# Nanobody mutations against a Pseudonocardia ACT domain-containing protein

The target is an ACT domain-containing protein from Pseudonocardia: MTLLDDRRPSPGFRMHRRYEIVVSGGLTGALAAAETLRDCGLPVRDFSVEVREGIPYSSVFATVSMTDAEAPAFADRLRAHPSVLAVDPS

The starting nanobody, numbered sequentially rather than by an antibody scheme: EVQLVESGGGLVQPGGSLRLSCAASGFTFSYHGMSWVRQAPGKGLEWVATIRPDGDKADYVDSVKGRFTISRDNAKKSLYLQMNSLRAEDTAVYYCARLGIWRNLSKYRGQGTLVTVSS

Predicted complex (target, then binder):
């Protein structure tokens, strides 16, 4: 029998996942992403916004506590928001 | 590995039209907003247009509104830029860019395609 990795998370185990969320609308879009994060009801560990001159979209970085089962729905909910242009694990 | 290949650039007279294409591979194309950015000779990168992952909304820099149309075909994993009523100030190398890890744009854009608008 192959040895199992005892550090591997089991289904339903909560992990902190870091995401990059690209938003349109500058600070207004970043606030919309923050509201969406809050409404998902998952604990958010950190949150930051990165803006670049001359580019009309911003990156929101967040670390969110979730299970493997919760991750697809979280990402899909963010992707559905009109201000959200991409959602990637970071 | 993410790959983006731009094509369709060329020399065109003012008032002319060009259609740029971008072939994407190595990622789930439908999950990402996509952009065209451009770099005029001796200038920095300028954002031109962005389209949502599902293609239902696009945004443009003011100088190209009404003249340029960004579109995508998620089945073909392709991004397009229809450029009409071209002006000399549109001369630039045009890059297709995947939104996501913005600070690594050189990693997530193609080699570019040159558009020269000259009489």
């Amino acid at each position: 029998m192959t040895l199992l990795d005892d550090r591997r998370p089991s289904p339903g185990f909560r992990m902190h996942r870091r995401y990059e969320i690209v938003v349109s609308g500058g600070l207004t879009g970043a606030l919309a992403a923050a509201e969406t994060l809050r409404d998902c009801g998952l604990p958010v560990r950190d949150f930051s916004v990165e803006v670049r001159e001359g580019i009309p979209y911003s990156s929101v970085f967040a670390t969110v506590s979730m299970t493997d089962a919760e991750a697809p729905a979280f990402a899909d909910r963010l992707r559905a928001h009109p201000s959200v242009l991409a959602v990637d694990p970071s | 590995e993410v790959q983006l290949v731009e094509s369709g650039g060329g020399l065109v007279q003012p008032g002319g039209s060009l259609r740029l294409s971008c072939a994407a591979s190595g990622f789930t194309f439908s999950y990402h907003g996509m952009s065209w950015v451009r770099q005029a000779p001796g200038k920095g990168l300028e954002w031109v247009a962005t389209i949502r992952p599902d293609g239902d909304k696009a945004d443009y820099v003011d100088s190209v509104k009404g003249r340029f149309t960004i579109s995508r075909d998620n089945a073909k994993k392709s991004l397009y830029l229809q450029m009409n009523s071209l002006r000399a100030e549109d001369t630039a190398v045009y890059y297709c860019a995947r939104l996501g890890i913005w600070r690594n744009l050189s990693k997530y854009r193609g080699q570019g395609t040159l558009v020269t608008v000259s009489s």

All structures and binding outcomes here come from computational prediction, and none is measured.

## Mutant 1: p.Tyr31Asp

Tyr31, in the binder's CDR1, rests against target Arg79, and this mutation replaces it with aspartate. All told, the p.Tyr31Asp variant is predicted to bind more weakly than the starting design.

No reliable bound arrangement emerges, so there are no new contacts to interpret. An acid beside an arginine looks attractive on paper, but the broad face of a ring may matter more here. Tyr31 stays.

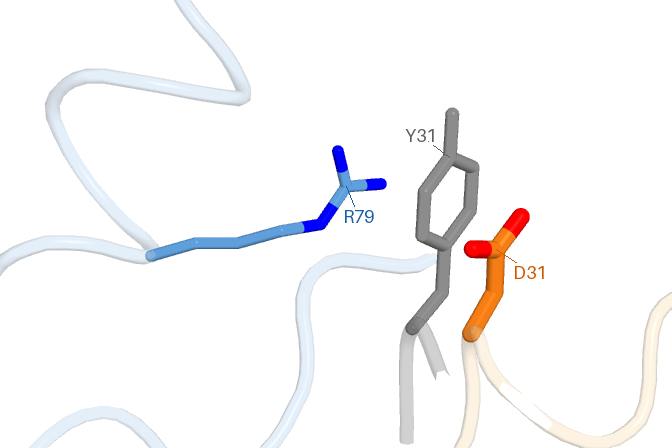
Close-up of p.Tyr31Asp, with the old side chain in gray, the new one in orange and target Arg79 in blue. The close-ups each come from a single predicted structure, whose polar contacts are dashed; some don't hold up in repeat predictions, and the text doesn't count them.

## Mutant 2: p.His32Tyr

Next door in CDR1, His32 hydrogen bonds to target Asp88 and is changed to tyrosine. The binding assessed here is that of p.His32Tyr, and it is modelled as stronger than that of the running best.

Tyr32 lies against target Ala86 and Asp88 and hydrogen bonds to the backbone of Val87. The longer ring probably covers more of this strand while still offering a polar tip. The mutation is carried forward.

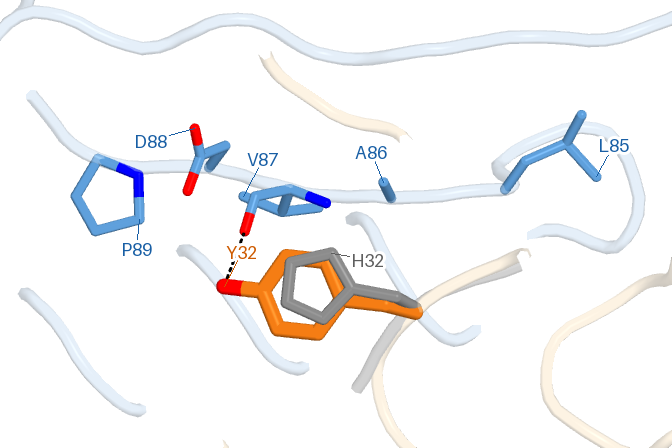
The p.His32Tyr site beside target residues Leu85 through Pro89.

## Mutant 3: p.Tyr32Trp

Tryptophan now replaces binder Tyr32, which contacts target Ala86, Val87 and Asp88. Scoring p.Tyr32Trp suggests much poorer predicted binding.

The model cannot place this mutant with confidence. The indole may be too wide for the space along the strand, and it lacks tyrosine's hydroxyl. Tyr32 is kept.

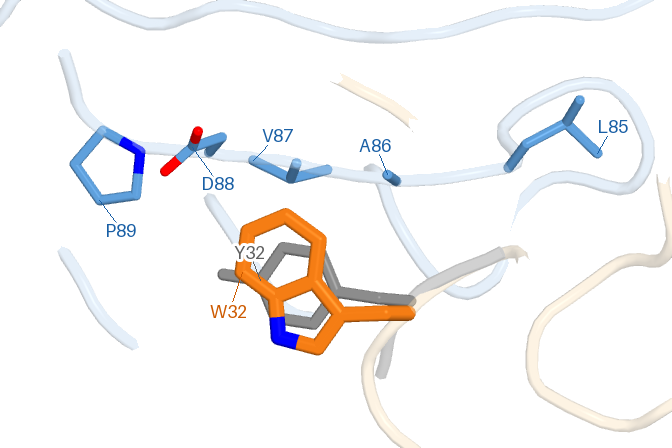
View of p.Tyr32Trp with target Ala86, Val87, Asp88 and their neighbors.

## Mutant 4: p.Asp59Val

Asp59 in CDR2 touches Pro56 in a target loop and is swapped for valine. Overall, the p.Asp59Val variant is expected to bind far more weakly.

Its position on the target is uncertain, so any explanation is tentative. A hydrophobic group might seem a good match for proline, but the aspartate may supply polar interactions that valine cannot. Asp59 remains.

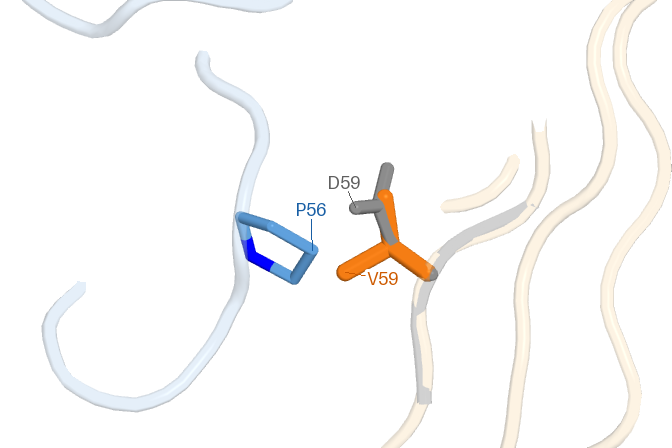
The p.Asp59Val variant laid onto the earlier design's pose, near target Pro56.

## Mutant 5: p.Tyr31Asn

Binder Tyr31, the partner of target Arg79, becomes a neutral asparagine. For p.Tyr31Asn, computed binding is weaker than that of the running best.

Asn31 still reaches Arg79, and binder Trp102 picks up a contact with target Glu50. Since both aspartate and asparagine lose ground, the missing ring is a likelier cause than charge. The mutation is dropped.

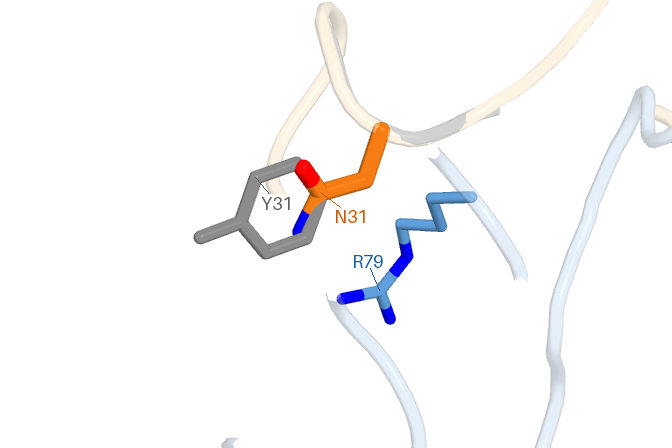
Close-up of p.Tyr31Asn next to target Arg79.

## Mutant 6: p.Gly100Pro

Gly100 in CDR3 only grazes target Glu20, Val22, Ala86 and Asp88. With proline in its place, the prediction points to much better binding.

Pro100 sits against Glu20, Val22 and Asp88, and binder Arg103 gains salt bridges to target Glu20 and Asp88. Proline plausibly fills a gap over the strands while stiffening CDR3 in a shape that presents the arginine to these acids. It joins Tyr32 in the running best.

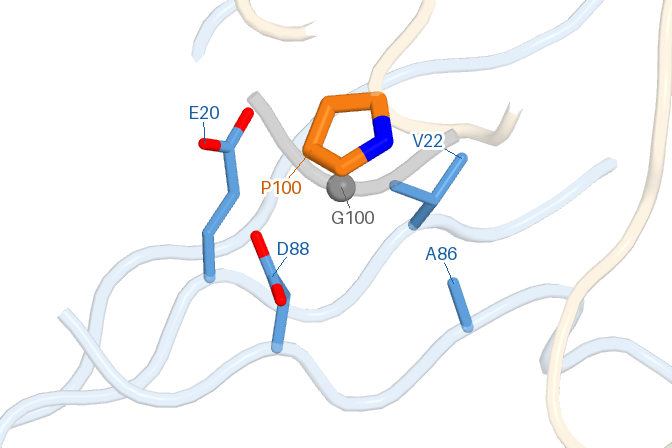
The p.Gly100Pro site among target Glu20, Val22, Ala86 and Asp88.

## Mutant 7: p.Pro53Val

Pro53 in CDR2 leans on target Leu85 and is replaced by valine. On balance, the p.Pro53Val variant is predicted to bind more weakly.

Val53 hardly reaches Leu85, and a new hydrogen bond from binder Arg52 to target Ser24 does not make up the difference. Proline's ring may hold the CDR2 turn close to the leucine. Pro53 is retained.

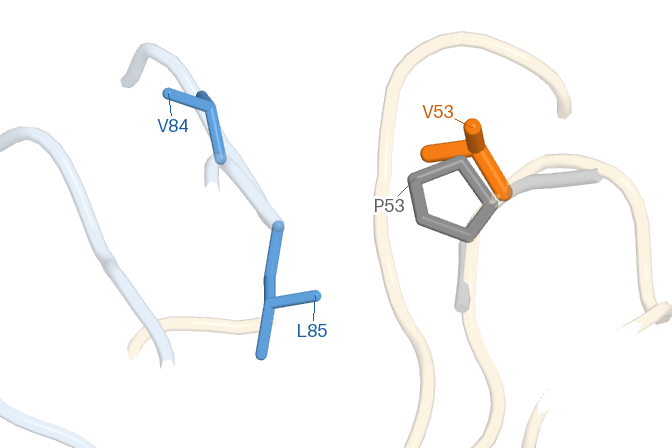
View of p.Pro53Val with target Val84 and Leu85.

## Mutant 8: p.Arg52Phe

The binder's Arg52, also in CDR2 and also touching target Leu85, changes to phenylalanine. When p.Arg52Phe is assessed, its modelled binding is stronger than that of the running best.

Phe52 contacts the same leucine, so the gain does not come with a new partner. A flat, uncharged ring probably suits this hydrophobic spot better than a flexible, charged chain. Phe52 is carried forward.

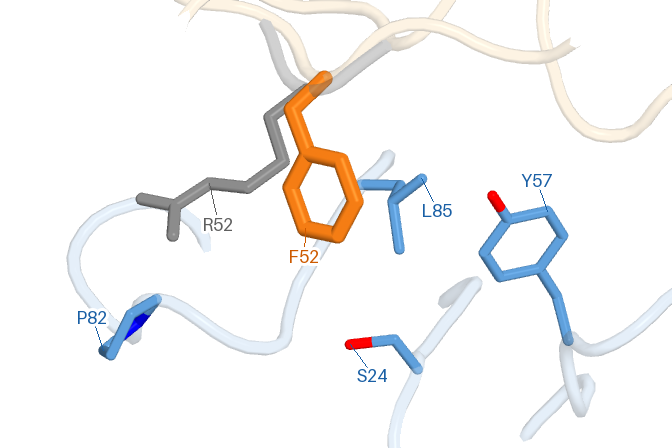
Close-up of p.Arg52Phe with target Ser24, Tyr57, Pro82 and Leu85.

## Mutant 9: p.Tyr32Thr

In the running best, Tyr32 covers target Ala86 and Asp88, and its hydrogen bond now goes to Asp88. Modelling a threonine here suggests poorer binding.

Thr32 merely brushes target Leu85 and Ala86, and binder Asn104 also loses a hydrogen bond to target Asp88. Threonine seems too short to span the strand as tyrosine does. Tyr32 stays.

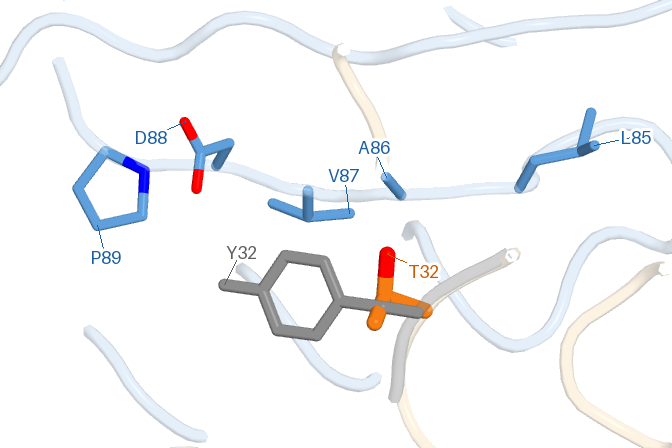
The p.Tyr32Thr site along target residues Leu85 through Pro89.

## Mutant 10: p.Gly33Trp

Gly33 in CDR1 forms a main-chain hydrogen bond with the backbone of target Leu85, and here it becomes tryptophan. All told, the p.Gly33Trp variant is computed to bind far more weakly.

The prediction yields no dependable complex. Where two backbones approach this closely, a bulky side chain likely has nowhere to go without pushing them apart. Gly33 is kept.

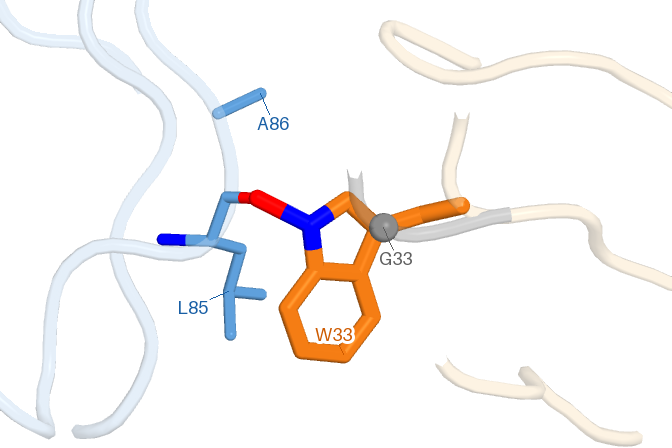
View of p.Gly33Trp beside target Leu85 and Ala86.

## Mutant 11: p.Tyr31Trp

This mutation enlarges the ring of binder Tyr31, which lies on target Arg79. The predicted binding of p.Tyr31Trp is on par with that of the running best.

Trp31 keeps the Arg79 contact. That fits the idea that the arginine favors an aromatic face, which either ring can provide. With nothing gained, Tyr31 remains.

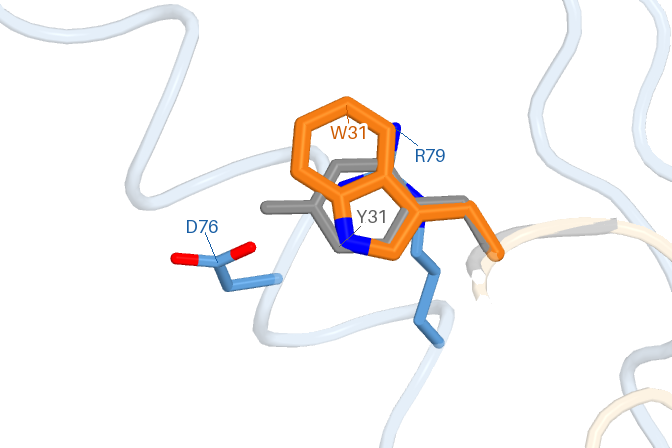
Close-up of p.Tyr31Trp with target Asp76 and Arg79.

## Mutant 12: p.Phe52His

Binder Phe52, resting on target Leu85, gives way to the smaller, more polar histidine. Scoring p.Phe52His suggests essentially unchanged binding in the model.

His52 still meets the leucine, so ring shape may count for more here than hydrophobicity alone. The running best keeps Phe52.

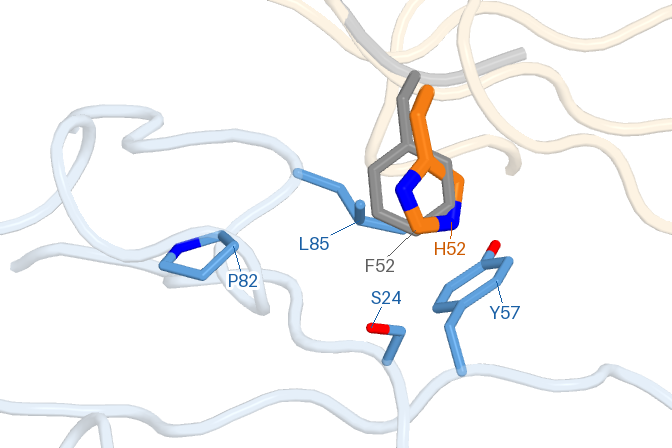
The p.Phe52His site with target Ser24, Tyr57, Pro82 and Leu85.

## Mutant 13: p.Pro100Met

Methionine replaces binder Pro100, which contacts target Glu20, Val22 and Asp88. Taken as a whole, the p.Pro100Met variant is expected to bind much more weakly.

Met100 retains only Val22. Binder Arg103 trades its salt bridges with target Glu20 and Asp88 for one with Glu50 and ends up near the like-charged target Arg52. Binder Asn104 also loses its hydrogen bond to target Asp88. With glycine and methionine both well behind, proline's constraint on the loop is the likely advantage, and Pro100 stays.

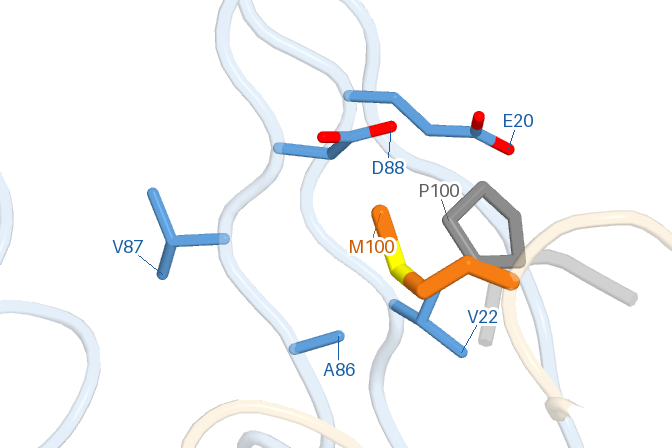
View of p.Pro100Met with target Glu20, Val22 and Ala86 through Asp88.

## Mutant 14: p.Leu99Ile

Leu99 in CDR3 touches target Val22 and Leu85 and is changed to its isomer, isoleucine. In the case of p.Leu99Ile, computed binding is about level with that of the running best.

Ile99 keeps both contacts and adds target Ala86. This hydrophobic patch apparently accepts either branching pattern, and the added contact brings no clear benefit. Leu99 is retained.

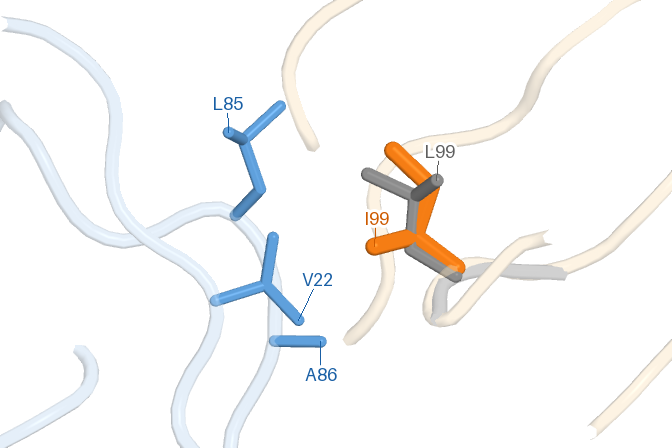
Close-up of p.Leu99Ile with target Val22, Leu85 and Ala86.

## Mutant 15: p.Ile101Trp

Ile101 in CDR3 makes only glancing contact with target Ile55. Modelling tryptophan at this position suggests better binding.

Trp101 likewise just skims Ile55, and the changes turn up in its neighbors. Binder Trp102 gains a hydrogen bond to target Glu20 and a contact with Val22, which binder Leu99 and Pro100 no longer touch. Binder Arg103 gains a salt bridge to target Glu50 and loses the one to Asp88. The benefit therefore looks indirect, perhaps through a reseating of CDR3. Trp101 is carried forward.

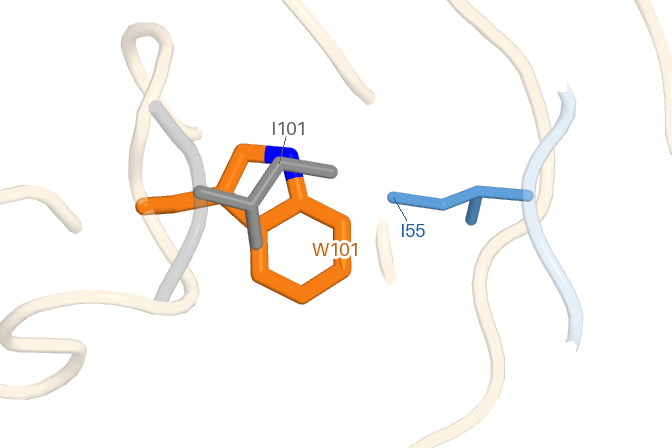
The p.Ile101Trp site near target Ile55.

## Mutant 16: p.Phe52Tyr

Binder Phe52 now contacts target Ser24 as well as Leu85, and this mutation adds a hydroxyl to its ring. Overall, the p.Phe52Tyr variant is predicted to bind about as well as the running best.

Tyr52 hydrogen bonds to Ser24 and stays on Leu85. Binder Trp47 and Pro100 gain contacts with target Tyr57 and Val22, respectively. Meanwhile, binder Asp59 leaves target Pro56, and binder Trp102 loses its hydrogen bond to target Glu20. These shifts may simply cancel, and Phe52 stays.

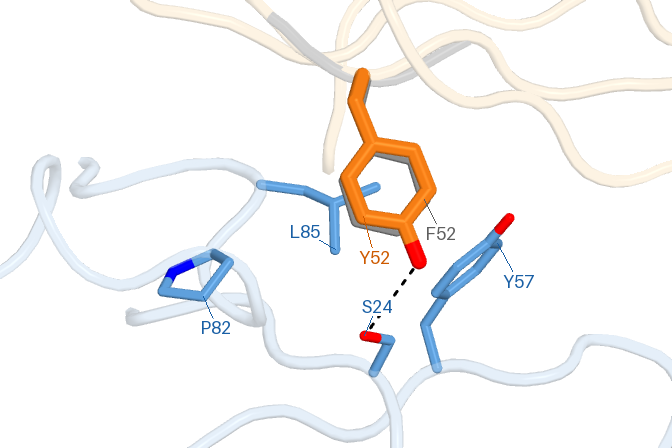
View of p.Phe52Tyr with target Ser24, Tyr57, Pro82 and Leu85.

## Mutant 17: p.Tyr31Trp

Binder Tyr31, still against target Arg79, is changed to tryptophan with Trp101 now present. Assessed in this background, p.Tyr31Trp has modelled binding comparable to that of the running best.

Trp31 again lies on Arg79, suggesting that the two rings remain interchangeable after the CDR3 change. Tyr31 is kept.

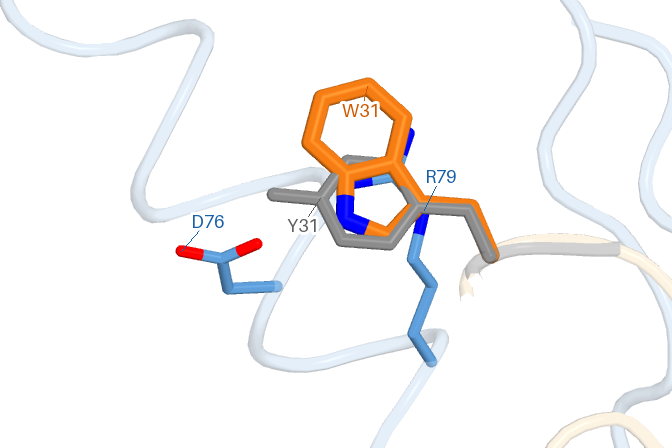
The p.Tyr31Trp site beside target Asp76 and Arg79.

## The overall best: p.His32Tyr/p.Arg52Phe/p.Gly100Pro/p.Ile101Trp

This design has a confidently modelled interface and is predicted to bind far better than the starting nanobody.

Its sequence: EVQLVESGGGLVQPGGSLRLSCAASGFTFSYYGMSWVRQAPGKGLEWVATIFPDGDKADYVDSVKGRFTISRDNAKKSLYLQMNSLRAEDTAVYYCARLPWWRNLSKYRGQGTLVTVSS

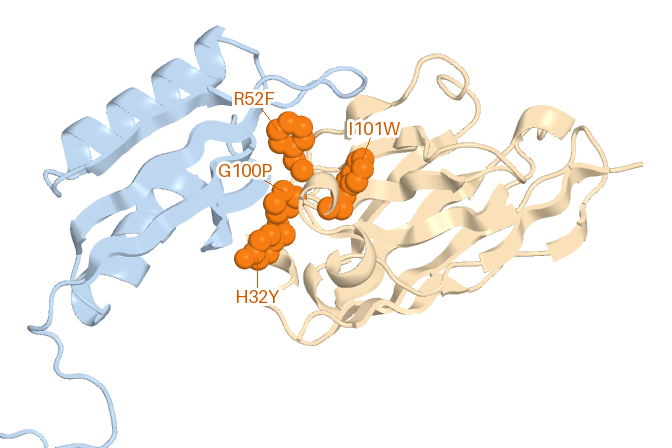
The whole final complex, with the target in pale blue, the binder in pale orange and the side chains that differ from the start as orange spheres.

## What this target wants from a binder

The predictions favor close coverage of the target strand from Leu85 to Asp88. Binder Gly33 pairs with the backbone of Leu85, while binder Phe52, Pro53 and Leu99 surround that residue. Position 52 does best with a ring (Phe, His or Tyr), 53 prefers proline to valine, and 99 takes leucine or isoleucine. Target Asp88 receives a salt bridge from binder Arg98 and a hydrogen bond from Tyr32, which outranks histidine, threonine and tryptophan. Position 31 favors tyrosine or tryptophan against Arg79 on the target's helix.

In CDR3, the models prefer proline at 100 and tryptophan at 101, probably for how they set the loop. Binder Trp102 then meets target Glu20, Val22, Arg52 and Ile55, and binder Arg103 pairs with target Glu20 and Glu50. Binder Trp47, Thr50 and Asp59 cover the target loop from Ile55 to Tyr57, with Asp59 hydrogen bonding to Tyr57. Positions 47, 50, 98, 102 and 103 are never varied, so their roles rest on modelled contacts alone.

The largest predicted losses come from tryptophan at 32 or 33, valine at 59 and methionine at 100, and small polar residues at 31 or 32 are also best avoided.